Side-chain changes in a minibinder directed at a lipoprotein

A phenylalanine on a β-strand of the target, a lipoprotein, lay at the heart of the site addressed by a 65-residue minibinder. All structures and binding effects described here were inferred by computation, and none was measured.

Target sequence: MATTQVPYSNLVPNSNLLQPAGTALVAAPTNDMQLANAFPELTVLRVSNTDDDTALTFTVKAGDHPPALAAGQGDLAVSVAFGTVQFIGPFESGRFVQSDGSMMFTSSTTTGTVTALKVPRNT

Starting binder: SNYYEETLIIWNGTVITFDGESITIRPMRPDETPEEIFAGLEEVEVPEASKKRGMRVRRRKKDDN

Structure prediction before any mutation:
């Protein structure tokens, strides 16, 4: 099992950020993805499915600490049609942050990318 | 194709724009409404969880012919 790191792209007000290529997806169950030192409430994910005939399921894993477990809340699974882009977020920290401060993701396929955008507050 | 597609996201008084090459972010102006910002753009389906958190997304394919 390998964990691929997904870096933040920090958005800066009133300036141009070249659109990142994104992080290549890795496939469950063998591999997963991690956004370290996450700010779930400021995070928007851009998930691109570049496959030509297969939808992907992108999953944001539920956190492993008591608030996320107590409500019976699970992972957030999002279907992304082939050849399309989906936007996911922002996220409730109590549901999605892991005990180590990260967010964790899985994908059903490898044919696409994920980009994590950090949106600054009140800008 | 969807090359250079313009996509706008509004969340929490903030406008994020993807123009196919760059991403920009700005606050909404005091005299703007989401309806004005989104004028002429098509709704992008977002997950219900994202809608509940107030994220709205619209886009347009670029007319470059």
């Amino acid at each position: 099992m390998a964990t691929t790191q997904v870096p933040y792209s920090n958005l800066v007000p009133n300036s141009n950020l070249l659109q990142p290529a994104g992080t290549a997806l890795v496939a469950a169950p063998t591999n997963d993805m991690q956004l370290a030192n996450a700010f779930p409430e400021l995070t928007v994910l851009r998930v691109s499915n570049t496959d030509d005939d297969t939808a992907l399921t992108f999953t944001v894993k539920a956190g492993d600490h008591p608030p996320a477990l107590a409500a019976g809340q699970g992972d957030l699974a999002v279907s992304v049609a082939f050849g399309t882009v989906q936007f996911i977020g922002p996220f409730e920290s109590g549901r999605f942050v892991q005990s180590d401060g990260s967010m964790m993701f899985t994908s059903s396929t490898t044919t696409g990318t994920v980009t994590a955008l950090k949106v600054p507050r009140n800008t | 194709s969807n090359y250079y597609e313009e996509t706008l996201i509004i969340w929490n008084g903030t406008v994020i724009t993807f123009d196919g090459e760059s991403i920009t972010i700005r606050p909404m102006r005091p005299d703007e409404t989401p309806e004005e910002i989104f004028a002429g753009l098509e709704e992008v389906e977002v997950p219900e969880a994202s809608k509940k958190r107030g994220m709205r997304v619209r886009r347009r394919k670029k007319d470059d012919n």

That phenylalanine, target F87, met binder residues T7, I9, F18, M55 and V57. To one side, the binder's third strand paired with the target backbone at L17; to the other, its second helix lay against the target loop from G89 to E92. Each step mutated the best binder so far, called the reference, and was compared with it.

Step 1. F18I/R53S altered a second-strand phenylalanine that contacted target R46, F87 and L117, and a second-helix arginine that rested on target P90 and E92. The starting design was predicted to remain the better binder. The variant could not be placed reliably on the target. Both side chains became smaller, so lost packing is plausible, although neither mutation was isolated.

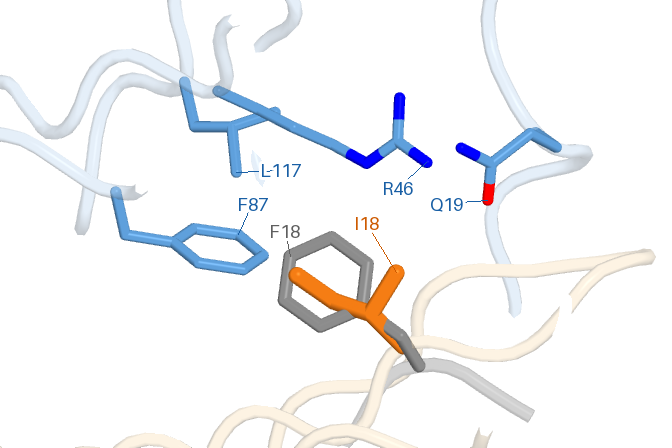
F18I beside target R46, F87 and L117, with the old side chain gray, the new one orange and target residues blue. Each close-up shows one of several predicted models, with close polar atoms joined by dashes; the description keeps to bonds found in a majority of the models.

Step 2. S22V/T24L changed the third strand, where S22 grazed target N16 to Q19 and T24 lay against N16. This binder was computed to bind about as strongly as the reference and was not kept. V22 contacted target N16, L17 and L18, while L24 stayed on N16; extra hydrophobic bulk apparently offered little along this partly polar edge.

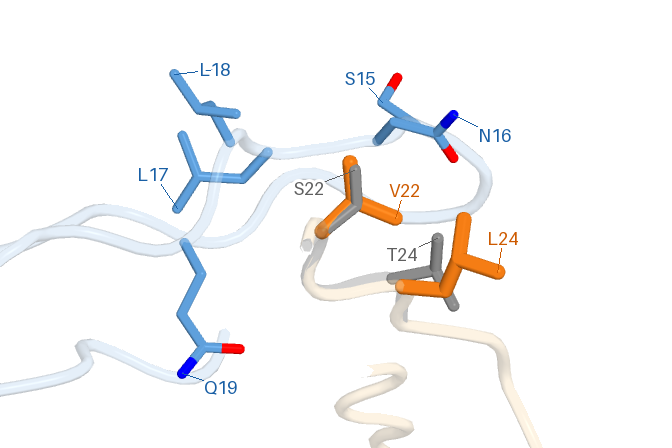
S22V/T24L alongside target residues S15 to Q19.

Step 3. I16W/S50G replaced a second-strand isoleucine touching target L11 and a helical serine hydrogen-bonded to the backbone of target G89. The modelled complex seemed about as tightly bound, and the reference stood. W16 additionally reached target V44 and V119, and G50 bonded to G89 through its own backbone. Packing lost at binder I25 and A49 may have offset any gain.

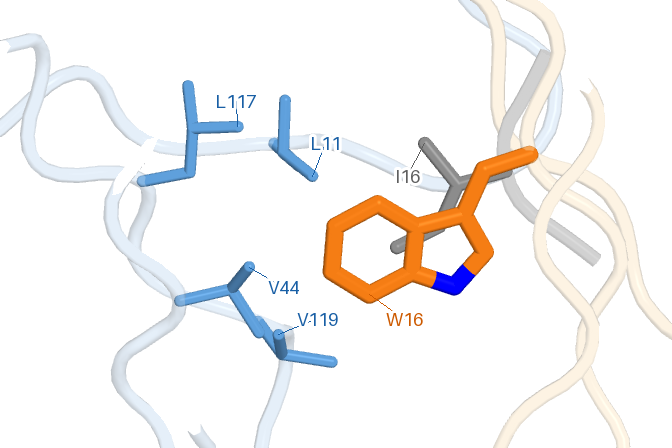
I16W with target L11, V44, L117 and V119.

Step 4. T14H/V46I changed a second-strand threonine with no persistent target contact and a loop valine that brushed target Q86 and F87. Predicted affinity increased, and the variant became the reference. H14 lay against target N122, whereas I46 remained peripheral. The longer reach of histidine is a possible explanation, but the mutations were not tested separately.

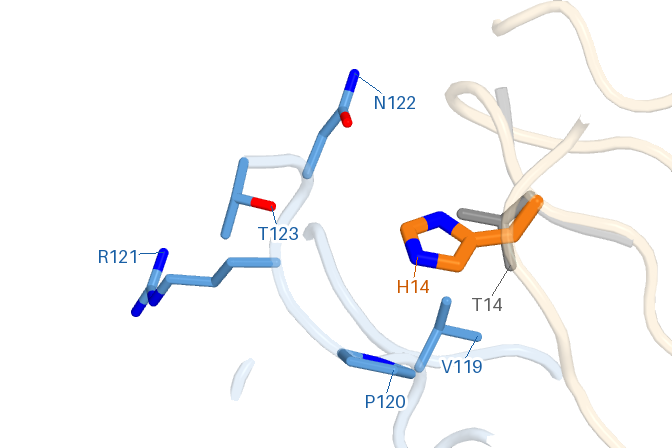
T14H near target residues V119 to T123.

Step 5. H14Y/S50P exchanged the histidine next to target N122 and the serine bonded to target G89. The complex was predicted to weaken greatly, and the pair was discarded. No dependable bound arrangement emerged. Proline lacks the serine hydroxyl and can distort a helix, though the larger tyrosine may also have contributed.

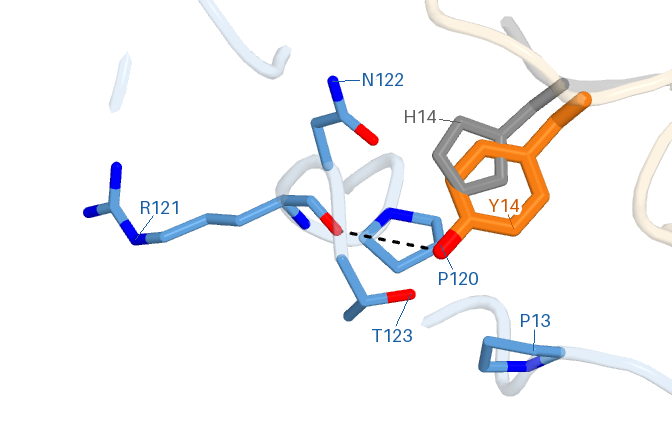
H14Y with target P13, P120 and N122.

Step 6. R53S/M55R replaced the arginine that contacted target P90 and formed a salt bridge with E92, together with a loop methionine lying on target V44, F87, G89 and P90. The pair sharply lowered computed affinity and was rejected. The binder's position was uncertain, but a charge entering this nonpolar patch, the loss of R53, or both could account for the decline.

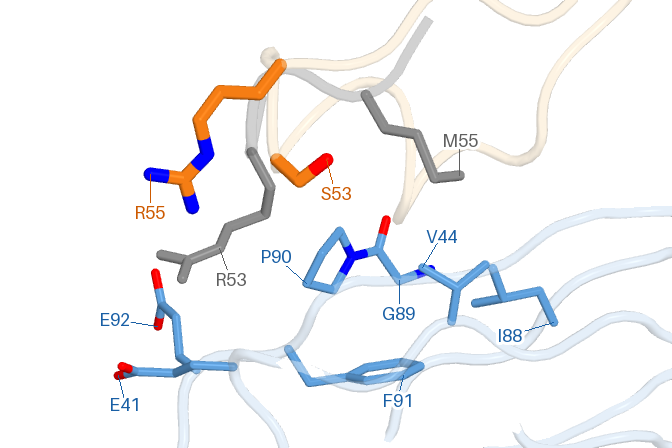
R53S/M55R, laid onto the earlier design's pose, with target V44, P90 and E92.

Step 7. Y4F/T24N altered a loop tyrosine that had no stable target partner and the threonine beside target N16. The variant was predicted roughly to match the reference, which was retained. F4 remained unengaged, while N24 hydrogen-bonded to target N16 and the S15 backbone. Such bonds may merely replace bonds to water, and binder R53 also lost its salt bridge.

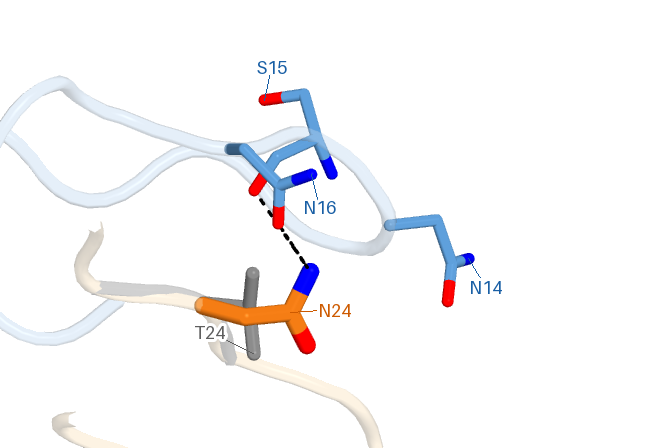
T24N beside target N14, S15 and N16.

Step 8. S22A/E45Q changed the serine skimming target N16 to Q19 and a loop glutamate whose backbone bonded to target Q86. This binder was expected to bind about as well as the reference and was set aside. A22 touched target N16, and Q45 preserved the bond to Q86, as suits an interaction made by the main chain.

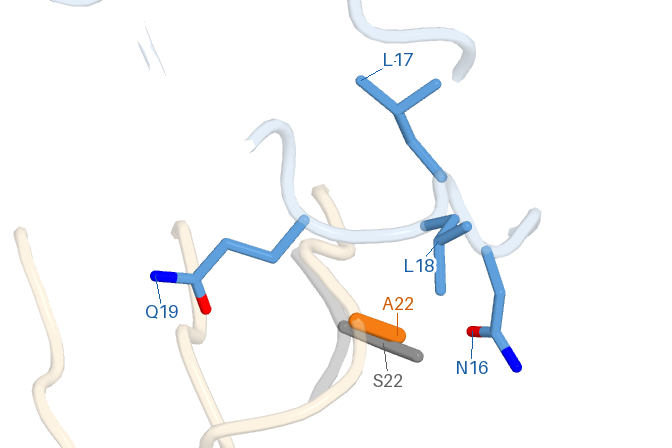
S22A next to target residues N16 to Q19.

Step 9. M55L alone replaced the methionine covering target V44, F87, G89 and P90. The modelled complex seemed about as tight as before, leaving the reference unchanged. L55 held only V44 and F87 of these, suggesting that a shorter hydrophobic side chain could supply the essential packing.

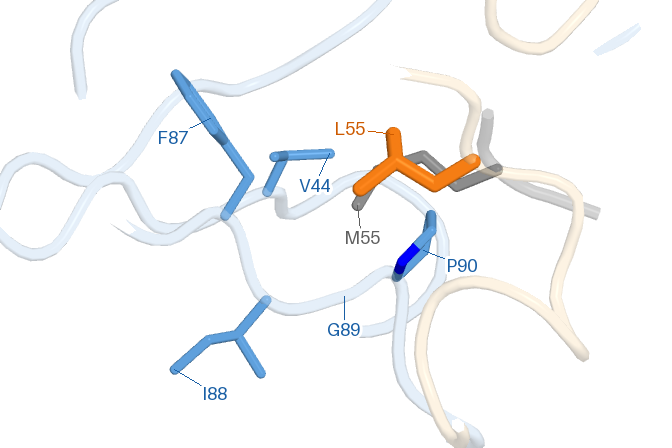
M55L with target V44, F87, G89 and P90.

Step 10. I23L/R59K changed a third-strand isoleucine nestled against target L11, L17 and Q19, and a fourth-strand arginine that scarcely reached target V85. Predicted affinity decreased, so neither mutation was kept. L23 retained the backbone bond to target L17 but traded its former packing for P20, and K59 made no lasting contact. The β-branched isoleucine may have suited this strand better, although its effect was not isolated.

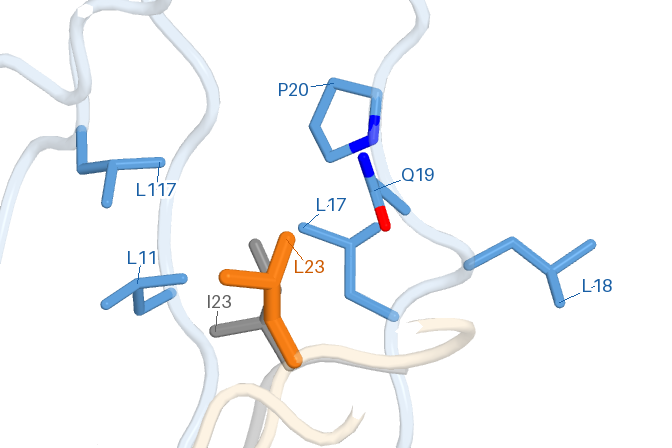
I23L among target L11, L17, Q19 and P20.

Step 11. S50L substituted leucine for the helical serine bonded to the target G89 backbone. Owing to this mutation, the complex was predicted to weaken, and serine was retained. L50 contacted target I88 and G89 without the hydrogen bond, while binder E45 lost its bond to target Q86 and binder V57 left target F87. The added bulk probably shifted the neighbouring interface.

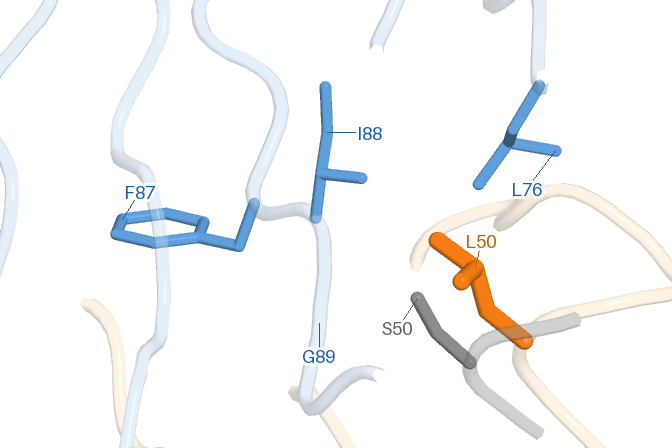
S50L near target L76, F87, I88 and G89.

Step 12. W11F reduced the first-strand aromatic residue resting on target P90 and V119. It left computed affinity essentially as it was, and the reference stayed. F11 kept both partners, and binder N12 gained a hydrogen bond to the target P120 backbone. The smaller ring appeared sufficient for this nonpolar surface.

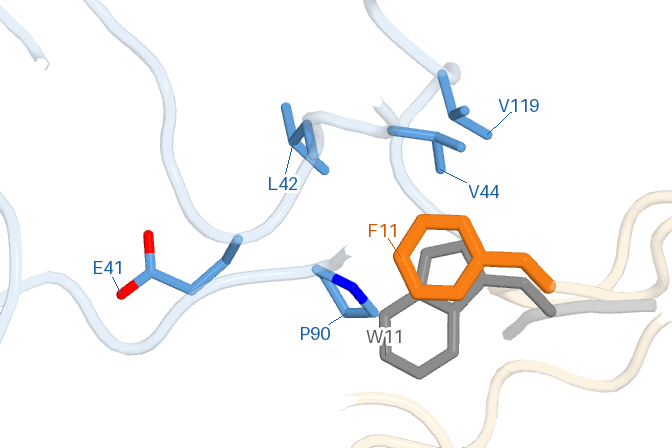
W11F with target V44, P90 and V119.

Step 13. R59V replaced the fourth-strand arginine at the fringe of target V85. The variant was predicted to outperform the reference and took its place. V59 had no regular target contact, but binder Y3 now met target V85 and binder M55 reached target I88. The benefit was presumably indirect, perhaps reflecting valine's preference for strands or the room left by arginine.

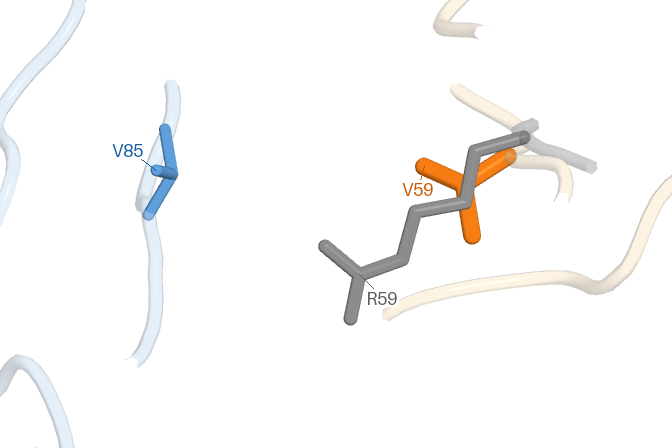
R59V and target V85.

Step 14. S22E/S50R put charges in place of the serine bordering target N16 to Q19 and the serine bonded to target G89. This binder was computed to bind far more weakly and was dropped. Its placement was too uncertain to assign contacts. Crowding at position 50 would agree with step 11, though a cost from glutamate could not be excluded.

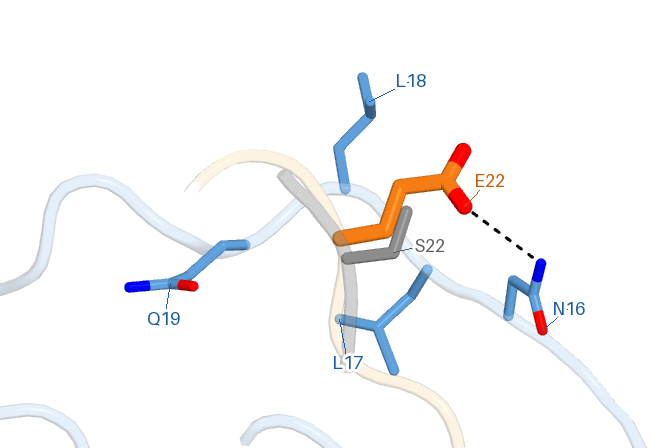
S22E alongside target N16, L17, L18 and Q19.

Step 15. P47Y/A49M enlarged a loop proline seated on target V78, Q86 and I88 and a helical alanine touching target L76. The modelled complex seemed more loosely bound, and the reference was kept. Y47 contacted target L76 and V78 and bonded to Q86 through its backbone, while M49 found no steady partner and binder E45 lost its bond to Q86. The compact originals may have fitted this surface more closely.

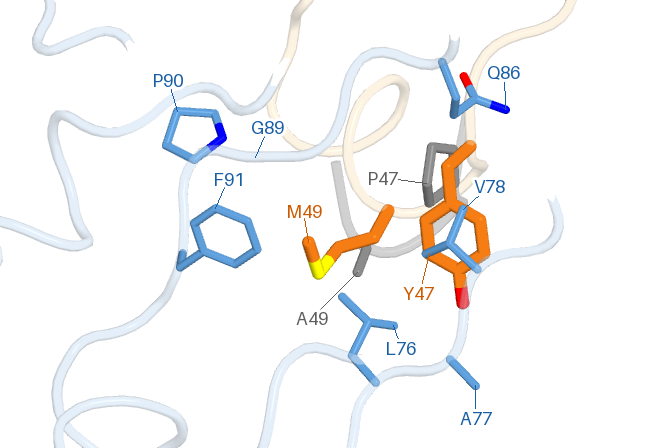
P47Y/A49M with target L76, V78 and Q86.

Step 16. F18I/M55R changed both sides of the packing around target F87: F18 also touched target R46 and L117, and M55 also touched V44 and I88 to P90. Predicted affinity fell steeply, and the variant was rejected. No credible binding geometry was obtained. Each mutation had appeared in an earlier unfavourable pair, consistent with a need for nonpolar cover around F87, though neither was tested alone.

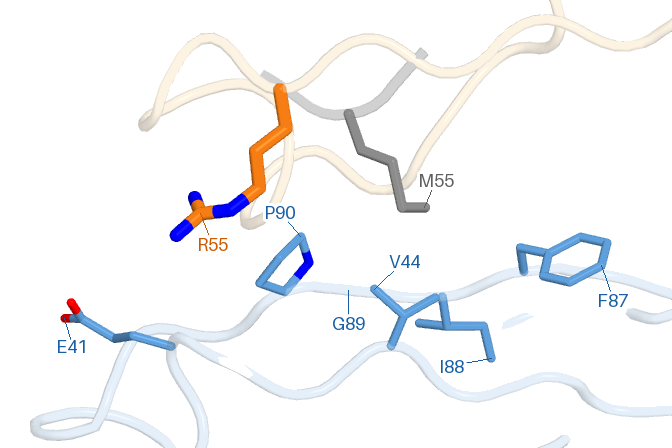
M55R among target V44, F87, I88 and P90.

Step 17. Y4F/I23K altered the tyrosine that now brushed target V85 and the isoleucine that contacted target L11 and Q19 while pairing with the L17 backbone. The complex was predicted to weaken severely, so the reference stood. The variant could not be positioned with confidence. Because Y4F had been tolerated in step 7, the likelier cause was a charged lysine facing the target's leucines.

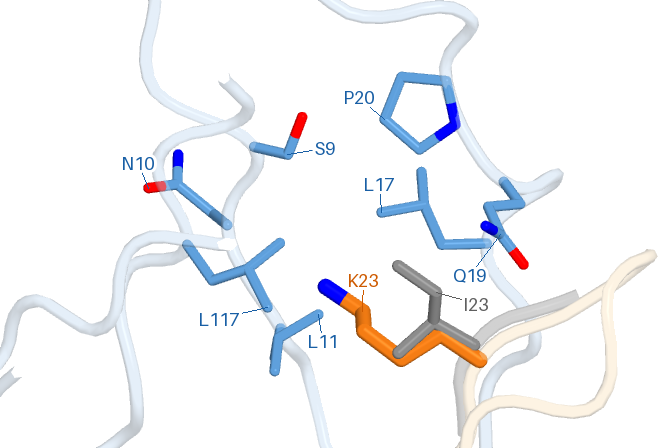
I23K, superimposed on the earlier design's pose, with target L11, L17 and Q19.

Step 18. W11F/M55L replaced the tryptophan on target P90 and V119 and the methionine spanning target V44 and F87 to P90. The pair greatly improved predicted affinity, and the variant became the reference. F11 added target V44 to its partners, L55 held V44 and F87, and binder N12 and I16 gained contacts with target P120 and V119, respectively. Each mutation had been neutral alone, before R59V was adopted. The two side chains may have fitted together around V44, but R59V could have contributed, and the contacts did not fully explain the size of the gain.

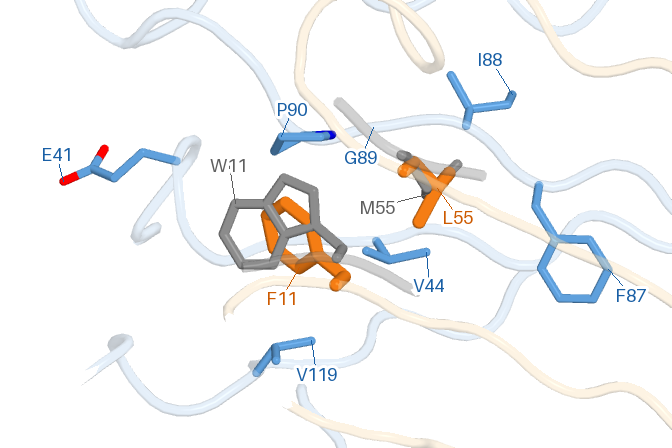
W11F/M55L with target V44, F87, P90 and V119.

The best design overall carried W11F/T14H/V46I/M55L/R59V. Its interface was modelled with confidence, and it was predicted to bind far better than the starting binder.

Final binder: SNYYEETLIIFNGHVITFDGESITIRPMRPDETPEEIFAGLEEVEIPEASKKRGLRVRVRKKDDN

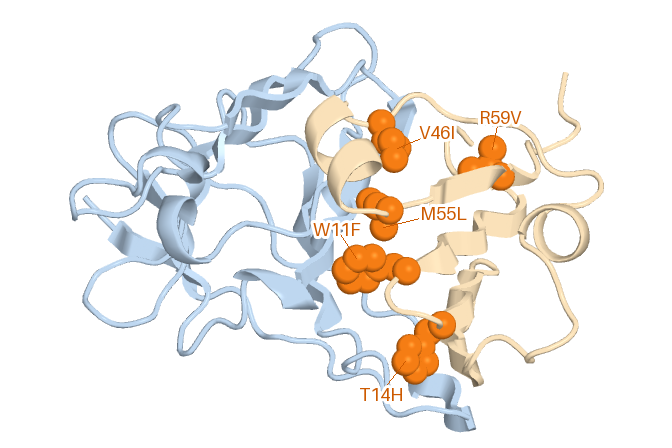
The whole final complex, with the target pale blue, the binder pale orange and side chains that differ from the start as orange spheres.

Taken together, the predictions favoured nonpolar cover over target V44, F87, P90 and V119, supplied chiefly by binder I9, F11, I16, F18, L55 and V57, with phenylalanine at 11 and leucine at 55 best as a pair. On one flank they favoured isoleucine at binder position 23, paired with the target L17 backbone; on the other, a small serine at 50, or possibly glycine, against target G89. Compact P47 and A49, arginine at 53 and the H14/I46 pair were supported only by joint mutations, whereas valine at 59 helped on its own. Positions 22 and 24 accepted several uncharged residues without benefit. The models disfavoured bulk at 50 and, on the evidence of paired mutations, proline at 50, loss of the aromatic ring at 18, and positive charge at 23 or 55.